# A minibinder against a DinB family protein from Poribacteria bacterium

Target sequence: MNQTDKNTDERQTNLKIERAISLQMEEIIPKMQELADSYNLSNERSPFRNVLNVATDPGSGIEVTKNYIRYQLGRRGANRMWQDTADGDTTFATALVEKIEELSTDAENIVKSIDSNNPPNKDQIQKVHLRLMQLYLGNLARYQVYLAKEGGNN

Starting binder: SSKIIEALEKILEYLEANAGSPNVREAAIYLKAFINELEDNEDEGYSEDDLEDQAEDFLEFLQEILSNEGFNLEELFKEYL

Predicted starting complex, target first:
Amino acid sequence: MNQTDKNTDERQTNLKIERAISLQMEEIIPKMQELADSYNLSNERSPFRNVLNVATDPGSGIEVTKNYIRYQLGRRGANRMWQDTADGDTTFATALVEKIEELSTDAENIVKSIDSNNPPNKDQIQKVHLRLMQLYLGNLARYQVYLAKEGGNN
Amino acid sequence: SSKIIEALEKILEYLEANAGSPNVREAAIYLKAFINELEDNEDEGYSEDDLEDQAEDFLEFLQEILSNEGFNLEELFKEYL
């Protein structure tokens, strides 16, 4: 296989992965909304823009982002949404970290679906997991704006 | 902008100029996001003393990430403040 064929194969694999991510987000977004609906996210000031900035920084990753979310749980001056337990005993910060971790299963399934003849590449799984987390947090940020206006107006 | 935020921005520049290790890069990412959060808190009416306390607590968190890197963030903060 010459260099042109390798570049074509890699590009087609990346396009298939991007399509699979988009399709999987149709299932992930409703689950994100169920999580958000179970907590009181009506605070006027959303914390998710800053978390999204951490998640999308070129030097960032899954563990960096999870660590930042966990830090919010105990720090002075943090948005109170992070500590909210609604009627349960799991804080929103903890629940969000768990959802981010669960996205690794979606990432693995996506990579396996593209090439079932080879073991999934760990680097590809990591890249898909990161992209899914970024999309999850972006959709959560937009949905929180909706919840804040609906809840705050009451 | 408050002098607290300006001092943190100088610390960010220092970390970015010295980002030779993954730990220093990680600390810079968190500090950048924290500066935005502190600006939001300033807009919400937190006092300068409250902002300083929040910054000092946050710098203790960063200092743990930067353990054994040779930085003293408290001294830098006091110098830039």

All structures and binding changes described here are computational predictions, not experimental observations.

## Variant 1: I29E/D40R

The starting binder is the first template, the best design so far, against which each variant is compared. In its helix 2, I29 packs against target V54, D57, G59 and S60, and D40 forms a salt bridge and a backbone hydrogen bond with target R45. The predicted verdict is a large loss. No reliable complex emerges. Charge repulsion is plausible at both sites, with glutamate facing target D57 and arginine facing R45.

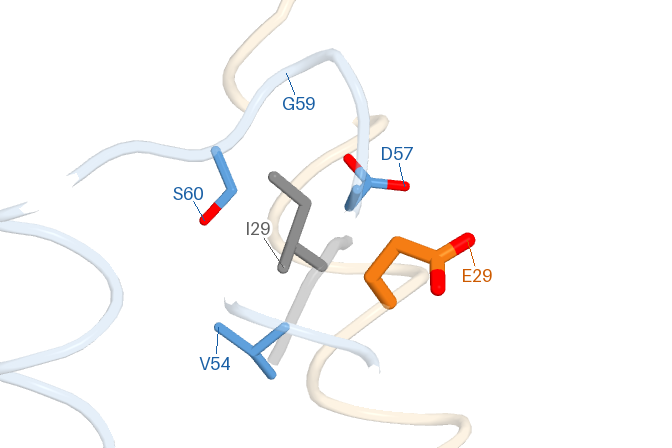
I29E beside target V54, D57, G59 and S60, with the old side chain gray, the new one orange and target residues blue. Each close-up shows one of several predicted models, with close polar atoms joined by dashes; the text follows the consensus of the predictions, so the two can differ.

## Variant 2: F61Y

Binder F61, in helix 3, packs against target Y71. The predicted effect of F61Y is weaker binding. The tyrosine only grazes target G74 and R75, and hydrogen bonds from binder Y30 and D40 to target N67 and R45 disappear. Lost packing against Y71 may contribute.

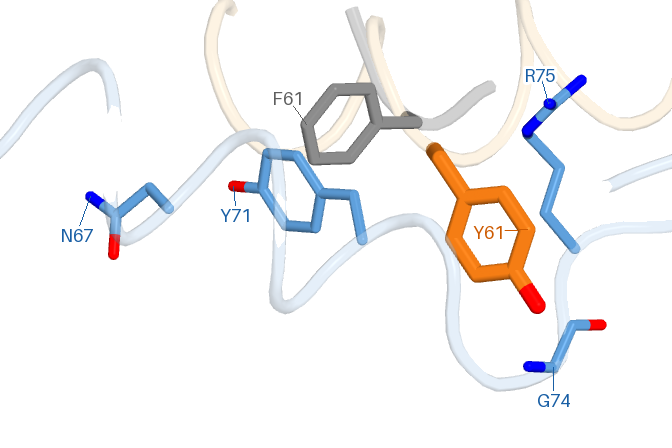
F61Y with target N67, Y71, G74 and R75.

## Variant 3: F34Y/F61Y

Binder F34, in helix 2, rests on target R75, and F61 on Y71. This variant is predicted to bind about as well as the template, which is retained. Both tyrosines keep the original packing, and binder F58 also reaches R75, while E37 loses contacts with target N50 and Y68. F34Y apparently offsets the cost of F61Y, perhaps by letting Y61 stay on Y71.

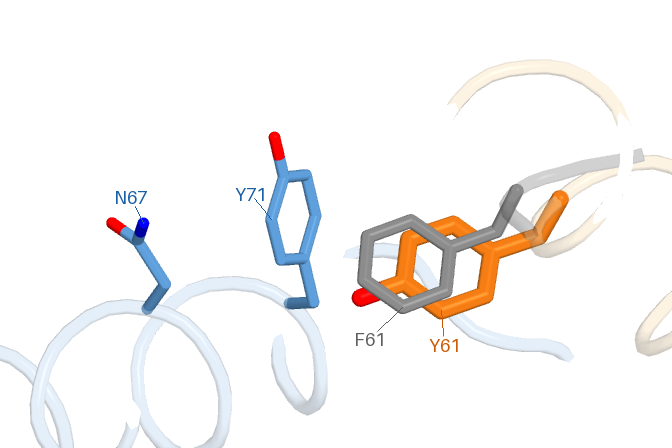
F61Y with target N67 and Y71.

## Variant 4: Y30M/L76Q

Binder Y30, in helix 2, packs against target V64 and Y68 and hydrogen-bonds to N67 and the V64 backbone. L76, in helix 4, has no persistent target contact. The computed verdict is a gain, and this variant becomes the template. M30 keeps only the Y68 packing, Q76 stays off the interface, and binder Y46 now meets target G77. Flexible methionine may fit more easily than a rigid ring, but neither substitution is tested alone.

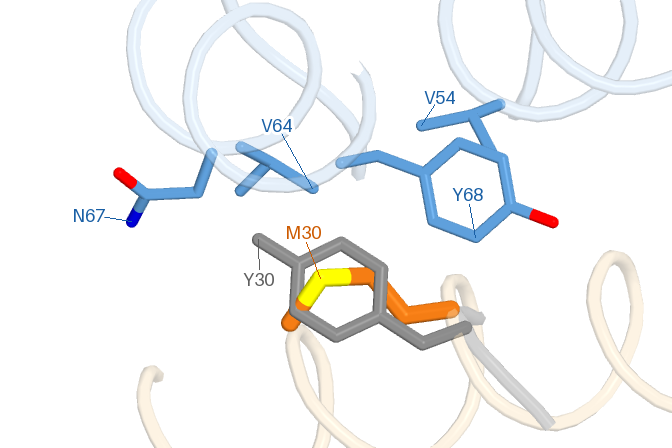
Y30M with target V54, V64, N67 and Y68.

## Variant 5: E9R

Binder E9 lies in helix 1, without lasting contact with the target. Binding is expected to weaken with E9R. The arginine makes no steady contact either. Binder D43 gains a salt bridge to target R45, while N41 and Y46 lose their contacts with target G77. The effect seems indirect, possibly because the binder becomes less negative opposite an arginine-rich surface.

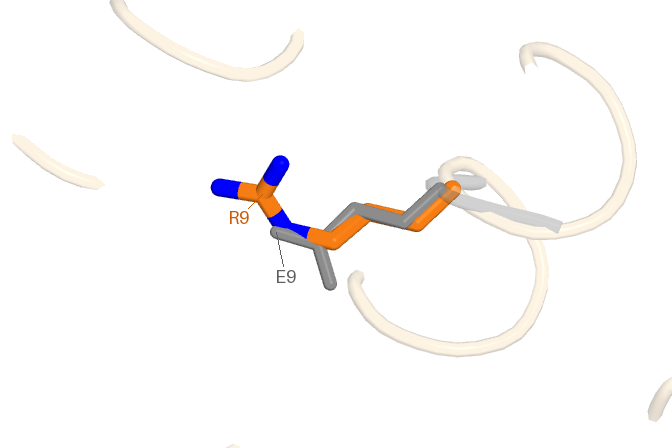
E9R, with no target residue close enough to draw.

## Variant 6: A33L/D53T

Binder A33, in helix 2, sits against target N50 and Y68, and D53, in helix 3, forms a salt bridge with target R76. The pair is predicted to make the binder much worse. Its placement on the target becomes uncertain. Leucine may be too bulky for the alanine site, and threonine lacks the charge that pairs with R76; either could be responsible.

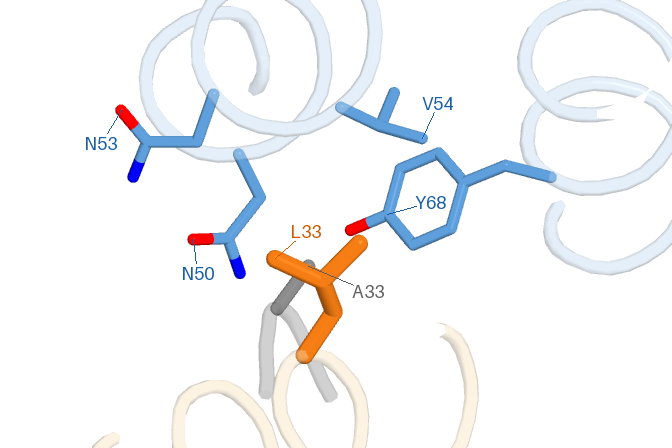
A33L with target N50, N53, V54 and Y68.

## Variant 7: N36T/F61I

Binder N36, in helix 2, brushes target N50 and N53, while F61 lies against Y71. The predicted verdict is a loss. T36 lightly contacts target R49 and N50, and I61 packs against Y71 and R75. Despite new packing elsewhere, binder E37 loses contacts with target N50 and Y68, and N41 with G77. Two β-branched residues may suit these helices poorly.

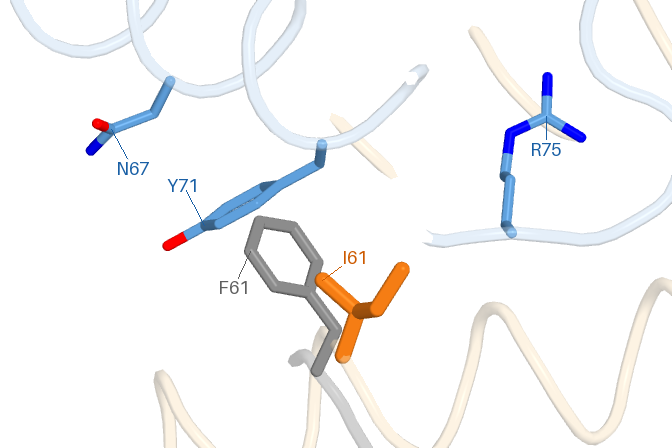
F61I with target N67, Y71 and R75.

## Variant 8: E26W/E37Y

In helix 2, binder E26 packs against target V64. E37 packs against target N50, hydrogen-bonds to Y68 and Q72, and forms a salt bridge with R75. The expected effect is much weaker binding. No dependable binding geometry is found. Tyrosine cannot reproduce the carboxylate network of E37, and tryptophan may add crowding near V64.

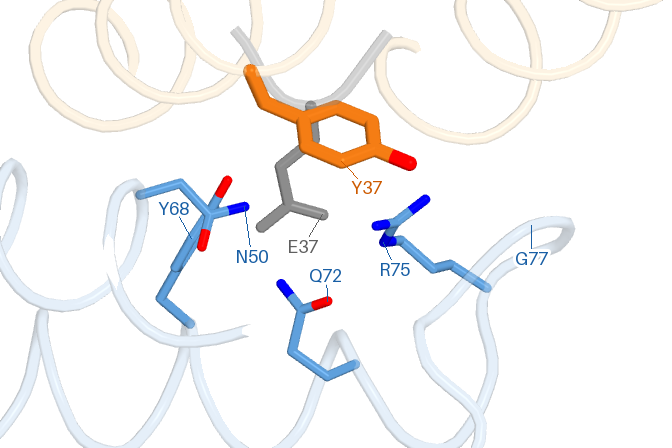
E37Y with target N50, Y68, Q72, R75 and G77.

## Variant 9: E44D/F61Q

Binder E44, in helix 2, both packs and pairs its charge with target R45; F61 contacts Y71. This variant is modelled as binding less well. D44 keeps the salt bridge but loses the packing, and Q61 still touches Y71. Binder contacts with target N50 and G77 are also lost. A shorter acid and the removal of an aromatic ring may both reduce nonpolar contact.

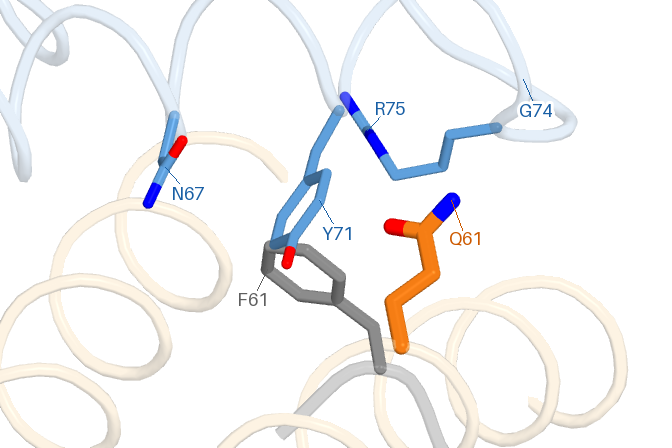
F61Q with target N67, Y71, G74 and R75.

## Variant 10: E26D/I29K

Binder E26 rests on target V64, and I29 covers V54, D57, G59 and S60. The computed verdict is a large loss. The complex cannot be modelled with confidence. Although lysine could pair with target D57, both variants that put a charge at binder position 29 fare badly, suggesting a need for hydrophobic packing. Each, however, carries a second substitution.

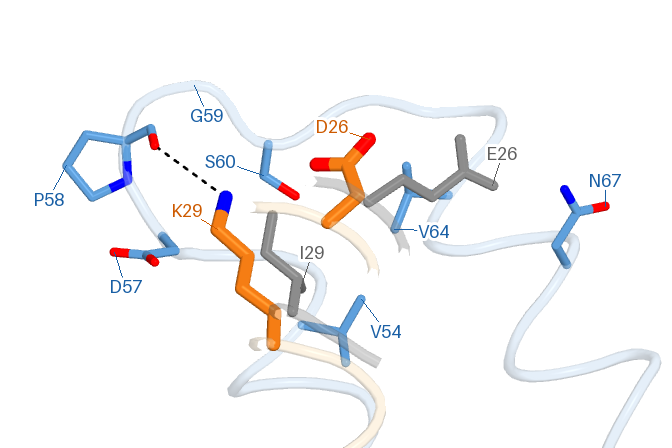
I29K and E26D with target V54, D57, P58, G59, S60, V64 and N67.

## Variant 11: E37I/D40Y

Binder E37 links target N50, Y68, Q72 and R75, and D40 forms a salt bridge with R45. Binding is expected to become far weaker. No convincing docked arrangement remains. Both substitutions remove acids that face arginines, so lost charge complementarity is the likely cause.

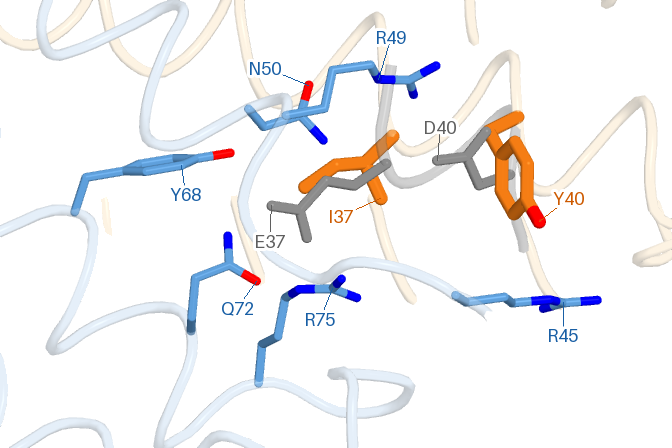
E37I and D40Y with target R45, R49, N50, Y68, Q72 and R75.

## Variant 12: E26L/F34S

Binder E26 contacts target V64, while F34 packs against R75 and hydrogen-bonds to Y68 through its backbone. The pair is predicted to make the binder worse. L26 preserves the V64 packing, but S34 has no stable target contact, and binder I29 and A33 lose some packing. Removal of the ring at position 34 is the more plausible cause.

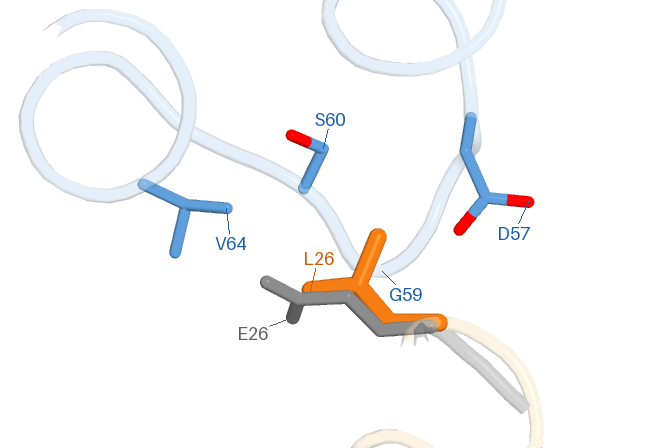
E26L with target D57, G59, S60 and V64, the old binder overlaid on the new pose.

## Variant 13: N36Q

Binder N36 makes only glancing contact with target N50 and N53. The predicted verdict is a large loss. Q36 gains a hydrogen bond to N53, and binder N41 exchanges its hydrogen bond with target G77 for one with R45. These contacts do not readily explain the size of the loss, though the longer side chain may hinder the seating of helix 2.

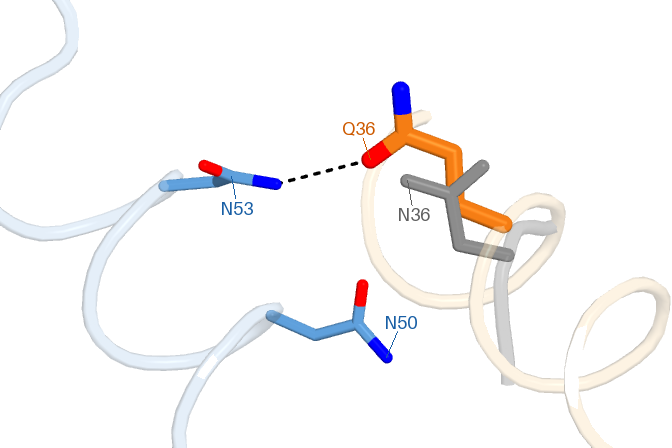
N36Q with target N50 and N53.

## Variant 14: E26D/N36G

Binder E26 lies against target V64, and N36 skims N50 and N53. The predicted effect is much stronger binding, and this variant becomes the template. D26 keeps the V64 packing, while G36 lightly touches target R49 and N50. Binder R25, E37 and D40 gain contacts with target G59, N50 and R45, respectively, although I29 leaves S60. Glycine may let helix 2 settle better, consistent with N36Q, but its contribution is not separated from that of E26D.

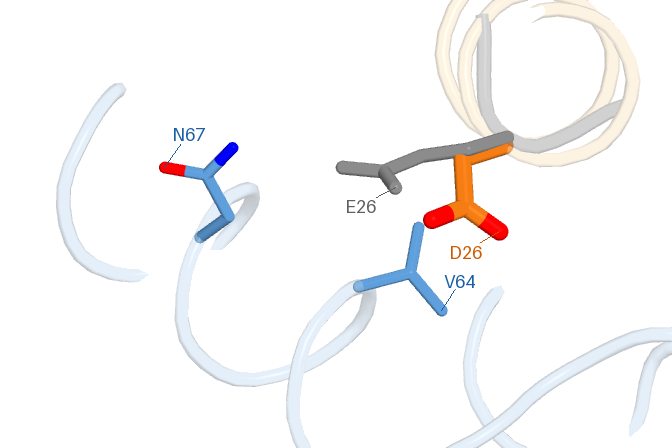
E26D with target V64 and N67.

## Variant 15: Y46K/F58K

Binder Y46, in a loop, packs against target G77. F58, in helix 3, packs against target Y71 and hydrogen-bonds to it through the backbone. This variant is predicted to bind far less well. K46 loses steady contact with the target. K58 still packs and hydrogen-bonds with Y71 but brings positive charge close to target R75, which binder F34 no longer packs against. Repulsion and lost aromatic surface probably both contribute.

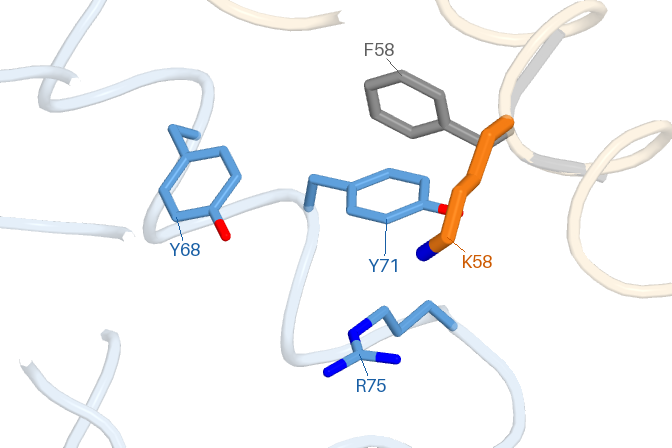
F58K with target Y68, Y71 and R75.

## Variant 16: A33G

Binder A33 packs against target N50 and Y68. The computed verdict is a gain, and A33G is carried forward. The G33 backbone hydrogen-bonds to Y68. Binder I29, M30 and K32 gain contacts with target S60, N67 and D57, respectively, while D40 loses its salt bridge to R45. Removing the methyl group probably allows a closer approach, consistent with the poor result for A33L/D53T.

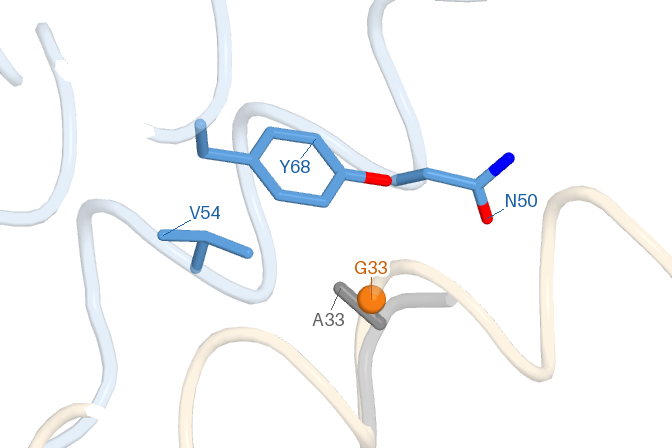
A33G with target N50, V54 and Y68.

## Final design and target preferences

Variant 16 is the best design overall. It carries E26D/Y30M/A33G/N36G/L76Q and is predicted to bind far better than the starting binder, with a confidently modelled interface.

Final sequence: SSKIIEALEKILEYLEANAGSPNVRDAAIMLKGFIGELEDNEDEGYSEDDLEDQAEDFLEFLQEILSNEGFNLEEQFKEYL

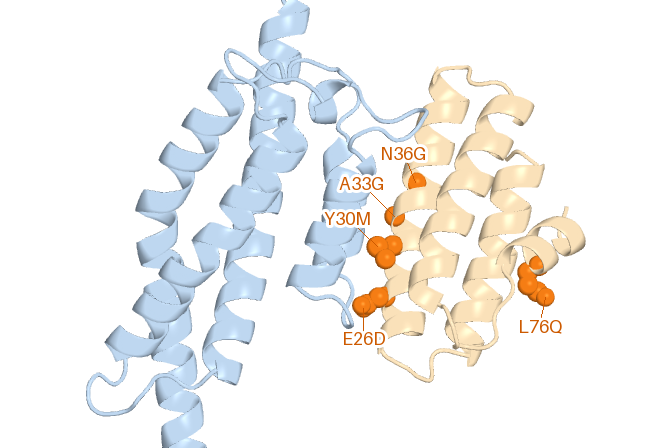
The final complex, with the target pale blue, the binder pale orange and side chains that differ from the start as orange spheres.

The predictions favor a binder whose helix 2 carries most of the interface. Hydrophobic I29 covers target V54 and the D57–S60 loop, while M30 lies against V64, N67 and Y68. Glycine is favored at binder position 33, facing Y68, and probably at 36, near N50. Aromatic residues suit binder positions 34, 58 and 61, against target R75 and Y71, and position 46, against G77.

Acidic side chains complement the target's arginines: binder E37 pairs with R75, D40 with R49, E44 with R45, and D53 and D57 with R76. E37 also hydrogen-bonds to target N50 and Y68.

The predictions disfavor charge at binder position 29, larger side chains at 33 and 36, removal of the interfacial acids or aromatic rings, and added positive charge near the target's arginines. Most of these preferences are inferred from paired substitutions, so the single changes at 33 and 36 give the more direct evidence.